# A helical minibinder on the surface of GatD

The surface covered by this 80-residue minibinder was a largely nonpolar patch of helices, bordered by charged side chains, loops and strands. It belonged to GatD, a subunit of lipid II isoglutaminyl synthase (glutamine-hydrolyzing) from the Terrabacteria group.

Target sequence: MTHIRIIQLYPRHMNLYGDQGNVLVLRKRLEWRGFDVEVIDHDPGDETDFATGEIFVGGGGQDSGQEIIQDDLQAHGEQLRELVNGGTPMLLVCGMYQLFGRRFVTTEGTELRGINALGVETRAGEERLIGNITLENEQFGRIVGYENHSGQTFLDEGVTPLGKVVRGVGNNSIDGHEGVLQNNVIATYLHGPVLPKNPRLADFLIEAALKRRGMDSELAPLDIDTLAGEAQRVAMGRTR

Starting binder: MKRLLELLQLIVQSEASDAEDPEDLVDVLAEFGEKLMNKVDSLEDKKEVIKSILKTVPSTRKFSDETMNKIRKALYKLIQ

In silico complex, binder last:
């Protein structure tokens, strides 16, 4: 069996920063290794069997997009929490990262509910955090990307960040960390999309999916990943 | 070569989407292009890489004719 299912969460409304590029990277990396890939889109009203999903990808959207998908997301909240806790690999970028937390608190103190799958909460911030960002992580090495958000995300005690900020700001203006690595979920503000220049993140998600299927999860190296390394070096050299 | 062009397209899309300054994009693509040309052996393949970049940039985001001409010029200079 070589068939891997990727579920793309709310692509009609939550695809602001080219998040389809993350799905394409996962698809291509699987296909290059001989796997068949099915991408299933889930939008409000769809009857998607989330239990069949081996990797989930969700992106960011404008406030109106987040409002449109809110009721559908909440209706699936218990199942999504169970998938996270059970080790289902996911990539959750920007708005979807926020919505998988406990809540988003506006500047007026109004609370928008999350699905409480990740140990984080987000508050509206006064400053917009924009620019190139570089992280370090013991498992993934250097992670490079671009951030553009005004939310301030705070991690619960004991929750592991995706990485330490070397350049840029990250989750919030205070603690010097970015994103979350919880079980097999990578959640992050890095977009643009994030996976093309960070193949170790892509392969982490793929390895987790294969392992959960009871398959050999040791992935053959890809010679073209030297190209991603050159892209990282160019990105780290930019002043802004 | 097929895999290289596919990954190249995704990286170029990312750079074009994130560029705040058009002159920075020209410099980034020239620097990245130079490194990429060292990994491609034939002149025909180098030209195909350049054409792929030049197709991907405007399909990702609209830039002025001046900027596109600067990119084209910088890239073709790499294979004189």
């Amino acid at each position: 069996m070589t068939h891997i299912r990727i579920i793309q969460l709310y692509p009609r409304h939550m695809n602001l920063y080219g998040d389809q590029g993350n799905v394409l990277v996962l698809r291509k990396r699987l296909e290059w290794r001989g796997f068949d890939v099915e991408v299933i889109d889930h939008d409000p009203g769809d009857e998607t069997d989330f239990a069949t999903g081996e990797i989930f990808v969700g992106g960011g959207g404008q406030d109106s997009g987040q409002e449109i998908i809110q009721d559908d997301l909440q209706a699936h909240g218990e199942q999504l929490r169970e998938l996270v806790n059970g080790g289902t690999p996911m990539l959750l970028v920007c708005g979807m990262y926020q919505l998988f937390g406990r809540r988003f608190v506006t500047t007026e103190g109004t609370e928008l509910r999350g699905i409480n799958a990740l140990g984080v909460e987000t508050r509206a911030g006064e400053e917009r955090l924009i620019g190139n960002i570089t992280l370090e992580n013991e498992q993934f090495g250097r992670i490079v990307g671009y951030e553009n958000h005004s939310g301030q995300t705070f991690l619960d005690e004991g929750v592991t960040p995706l990485g330490k900020v070397v350049r840029g700001v990250g989750n919030n203006s205070i603690d010097g960390h970015e994103g979350v690595l919880q079980n097999n979920v990578i959640a992050t503000y890095l977009h643009g999309p994030v996976l093309p220049k960070n193949p170790r993140l892509a392969d982490f998600l793929i390895e987790a999916a294969l392992k959960r299927r009871g398959m050999d999860s040791e992935l053959a190296p890809l010679d073209i990943d030297t190209l991603a390394g050159e892209a990282q070096r160019v990105a780290m050299g930019r002043t802004r | 070569m097929k895999r290289l062009l596919e990954l190249l397209q995704l990286i170029v899309q990312s750079e074009a989407s994130d560029a705040e300054d058009p002159e920075d994009l020209v410099d980034v693509l020239a620097e990245f292009g130079e490194k990429l040309m060292n990994k491609v052996d034939s002149l025909e393949d180098k030209k195909e890489v350049i054409k792929s970049i030049l197709k991907t940039v405007p399909s990702t985001r609209k830039f002025s004719d001046e900027t596109m001409n600067k990119i084209r010029k910088a890239l073709y200079k790499l294979i004189q």

All structures and binding effects described here were computed, not measured. Each trial introduced mutations into the best binder so far, the incumbent, and was compared with it.

## Trial 1: p.Arg3Lys and p.Phe32Ser

Arg3, in the binder's first helix, touched target Trp32 and Ile224 and hydrogen-bonded to the tryptophan's backbone. Phe32, in its second helix, lay against target Leu227, Glu230 and Ala231. The double mutant ranked far worse and could not be placed reliably. Lost aromatic packing was a plausible cause, although neither mutation was isolated.

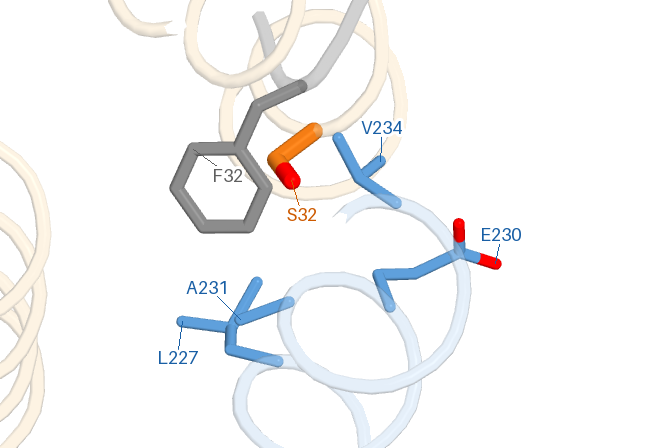
The p.Phe32Ser site, with the old side chain gray, the new one orange, and target Leu227, Glu230, Ala231 and Val234 blue. Only one of the repeated predictions is pictured each time, with dashes for its possible hydrogen bonds; a bond that most other predictions lack is treated as absent in the text.

## Trial 2: p.Arg3Lys and p.Ile11Tyr

The same lysine was paired with tyrosine at position 11, where the first helix's isoleucine met target Leu227 and Ala231. This variant underperformed in silico. With no dependable model of the complex, crowding by tyrosine remained conjecture.

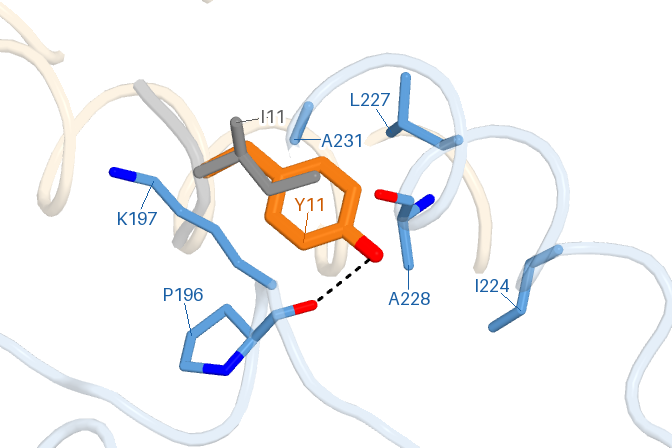
Mutation p.Ile11Tyr beside target Pro196, Lys197, Leu227 and Ala231.

## Trial 3: p.Asp24Gln

Binder Asp24, in the second helix, formed a salt bridge with target Arg238. Glutamine ranked about the same and was not retained. It still rested against the arginine, suggesting that this charge pair was dispensable.

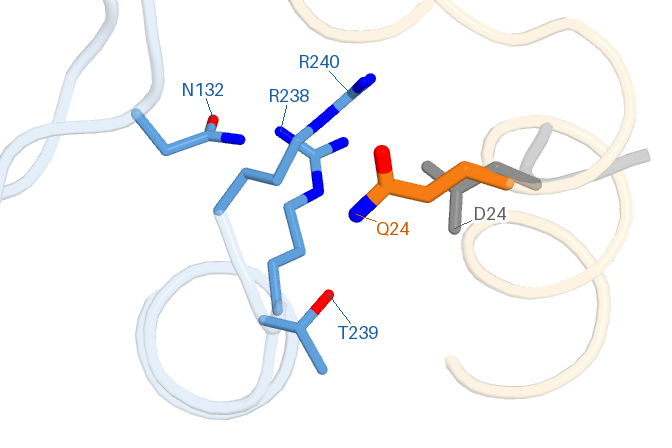
Mutation p.Asp24Gln near target Asn132, Arg238 and Arg240.

## Trial 4: p.Leu7Tyr and p.Val28Phe

Leu7 in the binder's first helix contacted target Ile224 and Leu227, while Val28 in its second contacted target Val234 and Arg238. The pair was predicted to improve binding greatly, and the variant became the incumbent.

The tyrosine added target Trp32, Pro196 and Ala228 to its neighbours and hydrogen-bonded to the proline's backbone. The phenylalanine covered target Ala231, Val234 and Ala235, where small alanines plausibly left room for a ring. Binder Ser14 gained hydrogen bonds to target Pro193 and Lys197, although binder Arg3 lost its hydrogen bond and Glu20 its salt bridge. Fuller packing probably helped, but each ring's share was unresolved.

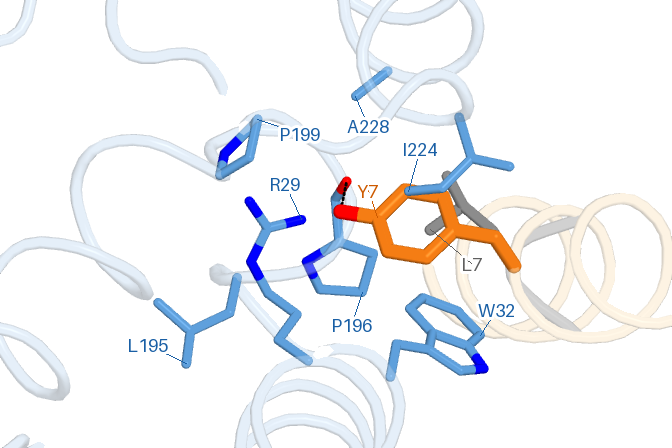
Mutation p.Leu7Tyr among target Trp32, Pro196, Ile224 and Ala228.

## Trial 5: p.Leu10Phe

Binder Leu10, in the first helix, sat against target Leu24, Val25 and Pro196. Phenylalanine outperformed it in silico and was carried forward. The ring kept those partners and reached target Lys28, probably covering the nonpolar patch more completely.

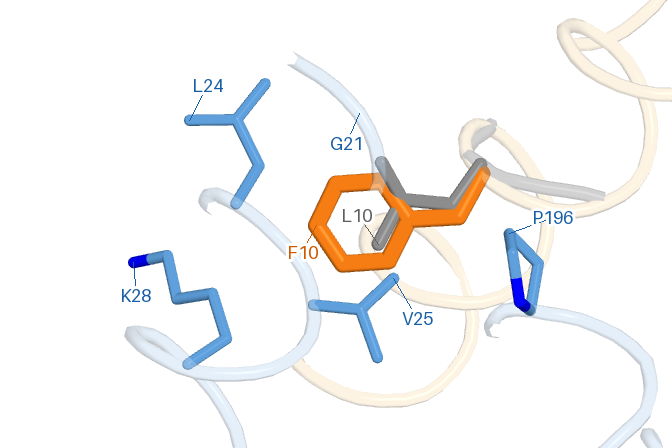
Mutation p.Leu10Phe facing target Leu24, Val25, Lys28 and Pro196.

## Trial 6: p.Leu36Phe and p.Lys39Phe

Late in the binder's second helix, Leu36 touched target Leu227, while Lys39 hydrogen-bonded to target Thr226 and leaned on Glu230. The predicted effect was strongly negative, so the incumbent stayed. Both rings met target Leu227, but the hydrogen bond disappeared. Losing it, along with a positive charge beside glutamate, may have been costly in this background.

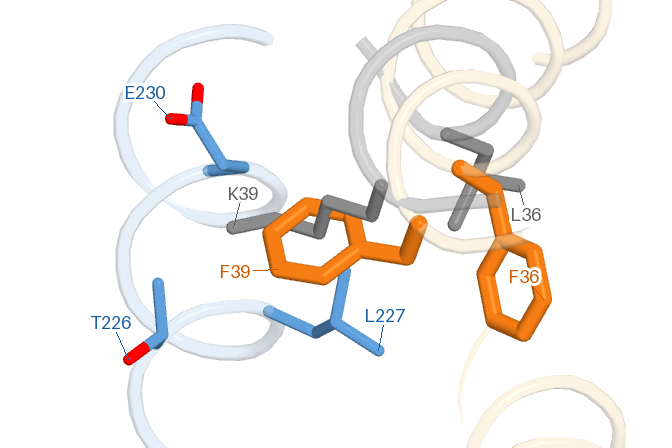
Mutations p.Leu36Phe and p.Lys39Phe beside target Thr226, Leu227 and Glu230.

## Trial 7: p.Arg3Lys, p.Phe10Leu and p.Asp18Asn

Along the binder's first helix, Arg3 touched target Trp32 and Ile224, Phe10 covered the patch around target Val25, and Asp18 met target Tyr146 and hydrogen-bonded to His191. The variant was inferior by the score. Lysine preserved the packing, but leucine lacked contact with target Val25 and Lys28, and asparagine lost the hydrogen bond. Reversing trial 5 probably explained part of the decline.

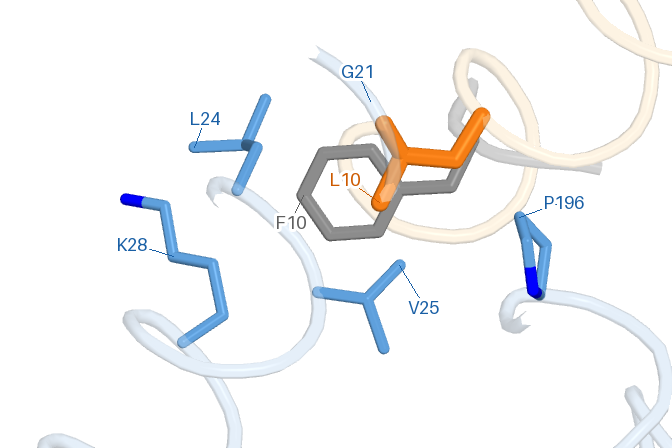
Mutation p.Phe10Leu opposite target Leu24, Val25, Lys28 and Pro196.

## Trial 8: p.Leu8Gly, p.Leu36Phe and p.Lys39Phe

Leu8, in the binder's first helix, only grazed target Leu227. Its replacement accompanied the mutations of trial 6, at positions facing target Thr226, Leu227 and Glu230. This combination ranked better and became the incumbent.

Glycine made almost no contact, the rings lay on target Leu227, and binder Asp24 and Phe28 gained interactions with target Arg238. Only glycine distinguished this variant from trial 6. It may have made room for the rings, but its own contacts did not explain the reversal.

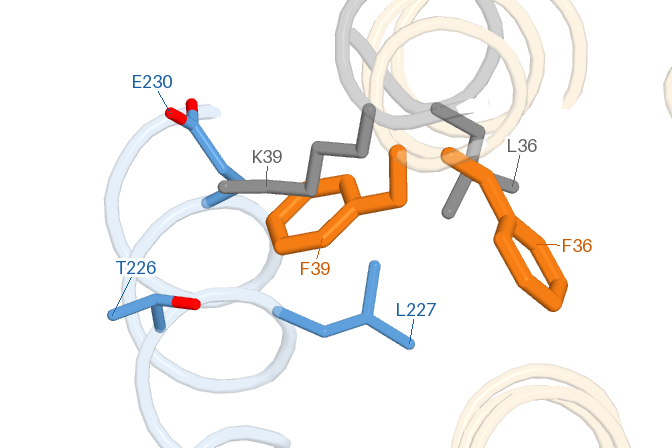
Mutations p.Leu36Phe and p.Lys39Phe with target Thr226, Leu227 and Glu230.

## Trial 9: p.Tyr7Glu and p.Phe28Glu

Binder Tyr7 nestled among target Val25, Trp32, Pro196 and Ile224, and binder Phe28 covered target Ala231, Val234, Ala235 and Arg238. The glutamates were predicted to impair binding severely. No trustworthy arrangement emerged, consistent with the cost of burying charges against nonpolar surfaces.

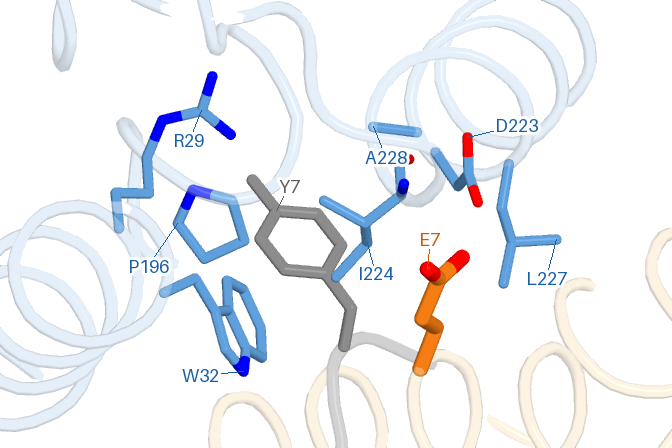
Mutation p.Tyr7Glu among target Trp32, Pro196 and Ile224.

## Trial 10: p.Asp18Arg, p.Phe28Tyr and p.Phe32Ile

Binder Asp18 engaged target Tyr146 and His191, while the two phenylalanines spanned the target from Leu227 to Arg238. The triple mutant ranked far worse. Arginine exchanged target His191 for Asn132, tyrosine left target Ala231 and Ala235, and isoleucine left target Leu227. Binder Ser14 also lost its hydrogen bonds. Any of these changes could have contributed.

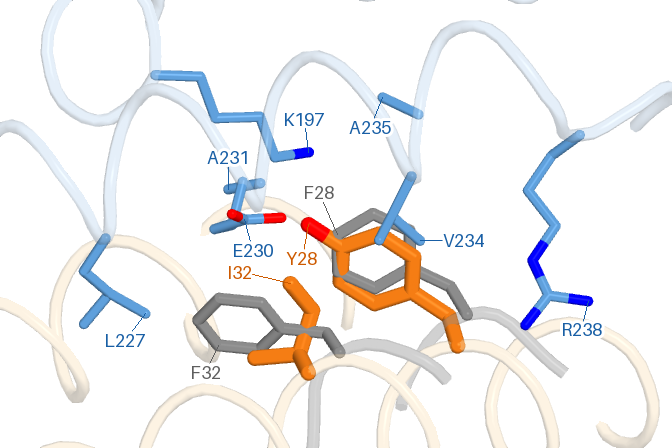
Mutations p.Phe28Tyr and p.Phe32Ile along target Leu227, Ala231, Val234 and Arg238.

## Trial 11: p.Glu6His and p.Tyr7Gln

Binder Glu6 formed a salt bridge with target Lys28, and its neighbour Tyr7 hydrogen-bonded to the backbone of target Pro196. Replacing both had a strongly negative predicted effect. Histidine touched the lysine without pairing charges, while glutamine bonded to target Asp225 and abandoned Val25, Trp32 and Pro196. The new bond apparently offered too little compensation.

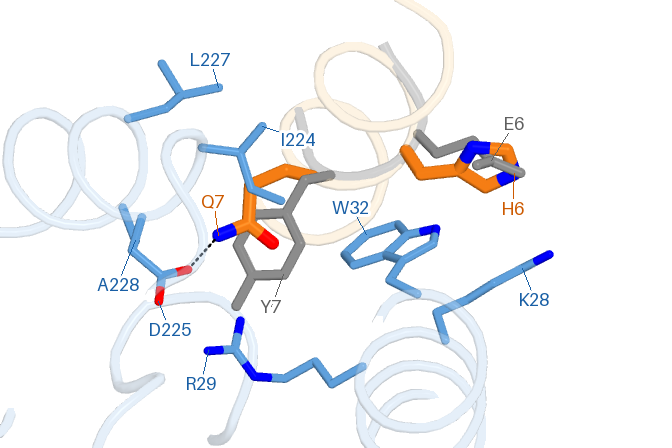
Mutations p.Glu6His and p.Tyr7Gln near target Lys28, Trp32, Ile224 and Asp225.

## Trial 12: p.Ile11Val, p.Ser14Tyr and p.Asp21Leu

Binder Ile11 contacted target Pro196, Lys197, Leu227 and Ala231, and binder Ser14 hydrogen-bonded to target Pro193 and Lys197. Asp21, in a binder loop, skimmed target Arg240. The variant was far inferior by the score, and its placement was uncertain. Tyrosine may have been too large for the serine's niche, but was not tested alone.

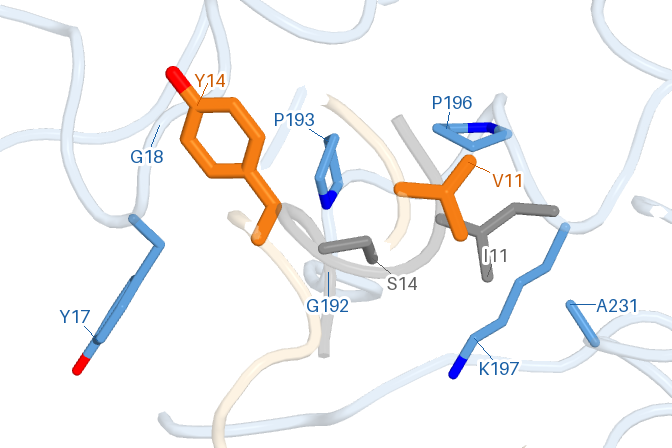
Mutations p.Ile11Val and p.Ser14Tyr beside target Pro193, Pro196 and Lys197.

## Trial 13: p.Gly8Ile and p.Phe32Trp

Binder Gly8 scarcely reached target Leu227, whereas binder Phe32 rested on both that leucine and target Ala231. The enlarged pair underperformed heavily in silico. Isoleucine remained peripheral, and the new tryptophan traded packing against target Leu227 for a bond to its backbone. Binder Ser14 and Asp18 lost hydrogen bonds, suggesting that added bulk shifted the first helix.

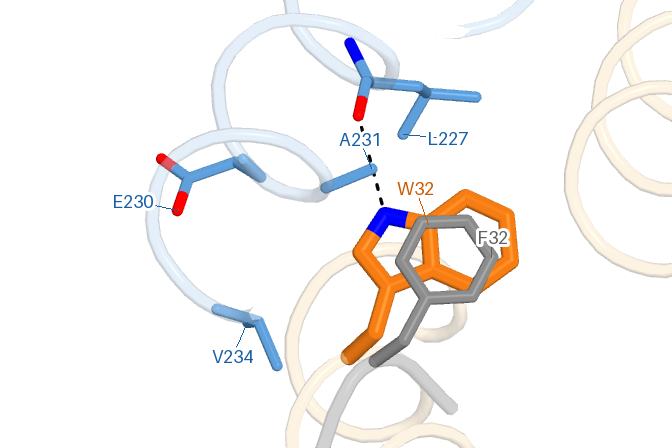
Mutation p.Phe32Trp against target Leu227, Glu230 and Ala231.

## Trial 14: p.Asp18Asn

Binder Asp18 lay against target Tyr146 and hydrogen-bonded to His191. The predicted effect of asparagine was essentially neutral, and the incumbent stayed. The amide kept both partners and added a bond to the histidine's backbone, implying that negative charge was unnecessary here.

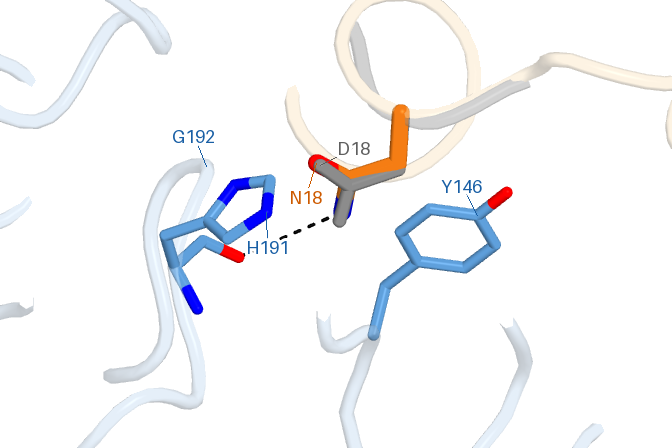
Mutation p.Asp18Asn beside target Tyr146, His191 and Gly192.

## Trial 15: p.Ile11Ser and p.Asp18Gln

Binder Ile11 sat between target Pro196 and Leu227, and binder Asp18 adjoined target His191. This variant ranked far worse and yielded no reliable complex. Serine probably sacrificed nonpolar packing, although the longer glutamine could also have interfered.

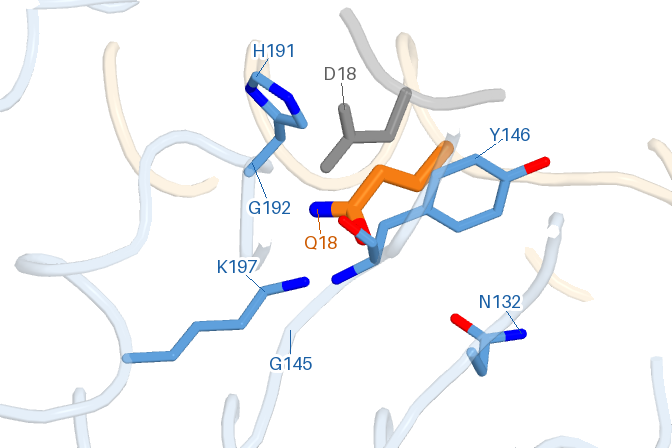
Mutation p.Asp18Gln near target Asn132, Tyr146 and His191.

## Trial 16: p.Tyr7Trp

Binder Tyr7 occupied the site lined by target Val25, Trp32, Pro196 and Ile224. Tryptophan was predicted to impair binding. It retained those partners and the backbone hydrogen bond while adding target Arg29, so the contacts did not explain the decline.

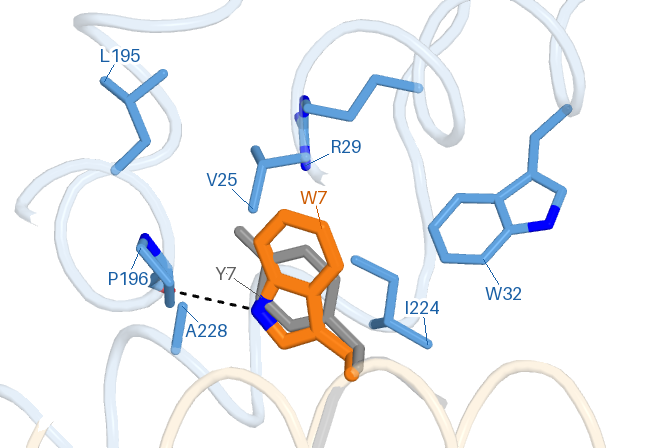
Mutation p.Tyr7Trp among target Val25, Arg29, Trp32 and Pro196.

## Trial 17: p.Phe32Glu

Binder Phe32 covered target Leu227 and Ala231. Glutamate was far inferior by the score, with no convincing bound arrangement. Removing the ring and placing an acid near target Glu230 were both plausible penalties.

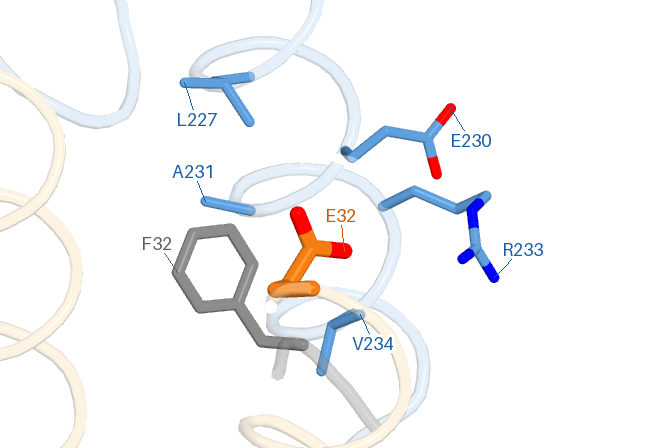
Mutation p.Phe32Glu facing target Leu227, Glu230 and Ala231.

## The final design and the preferences of GatD

The design from trial 8 was the overall best and ranked far better than the start. It carried p.Leu7Tyr, p.Leu8Gly, p.Leu10Phe, p.Val28Phe, p.Leu36Phe and p.Lys39Phe, and its interface was modelled with confidence.

Final binder: MKRLLEYGQFIVQSEASDAEDPEDLVDFLAEFGEKFMNFVDSLEDKKEVIKSILKTVPSTRKFSDETMNKIRKALYKLIQ

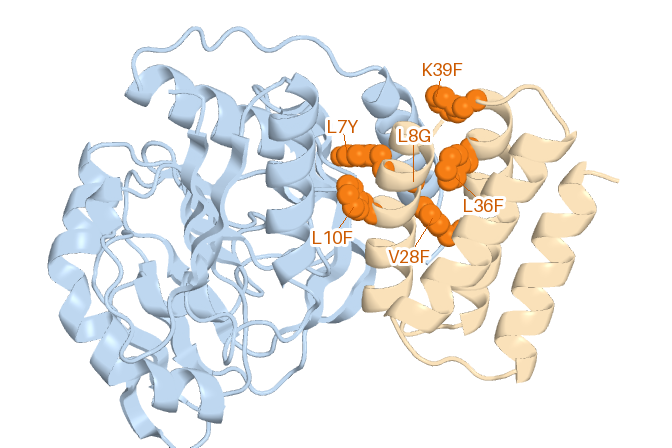
The final complex, with the target pale blue, the binder pale orange and side chains differing from the start as orange spheres.

The predictions favored an aromatic binder face: Tyr7 and Phe10 around target Val25 and Pro196, and Phe28 and Phe32 along the target helix bearing Ala231. Single mutations supported phenylalanine over leucine at position 10, phenylalanine over glutamate at 32, and tyrosine over tryptophan at 7. Support for binder Phe28, nonpolar Ile11 and small, hydrogen-bonding Ser14 came only from combinations. Phenylalanines at 36 and 39 were favored only alongside glycine at 8.

At the polar rim, the predictions tolerated asparagine at binder position 18 and glutamine at 24. They disfavored variants that placed acids or small polar side chains on the nonpolar face, as well as those that enlarged its established rings.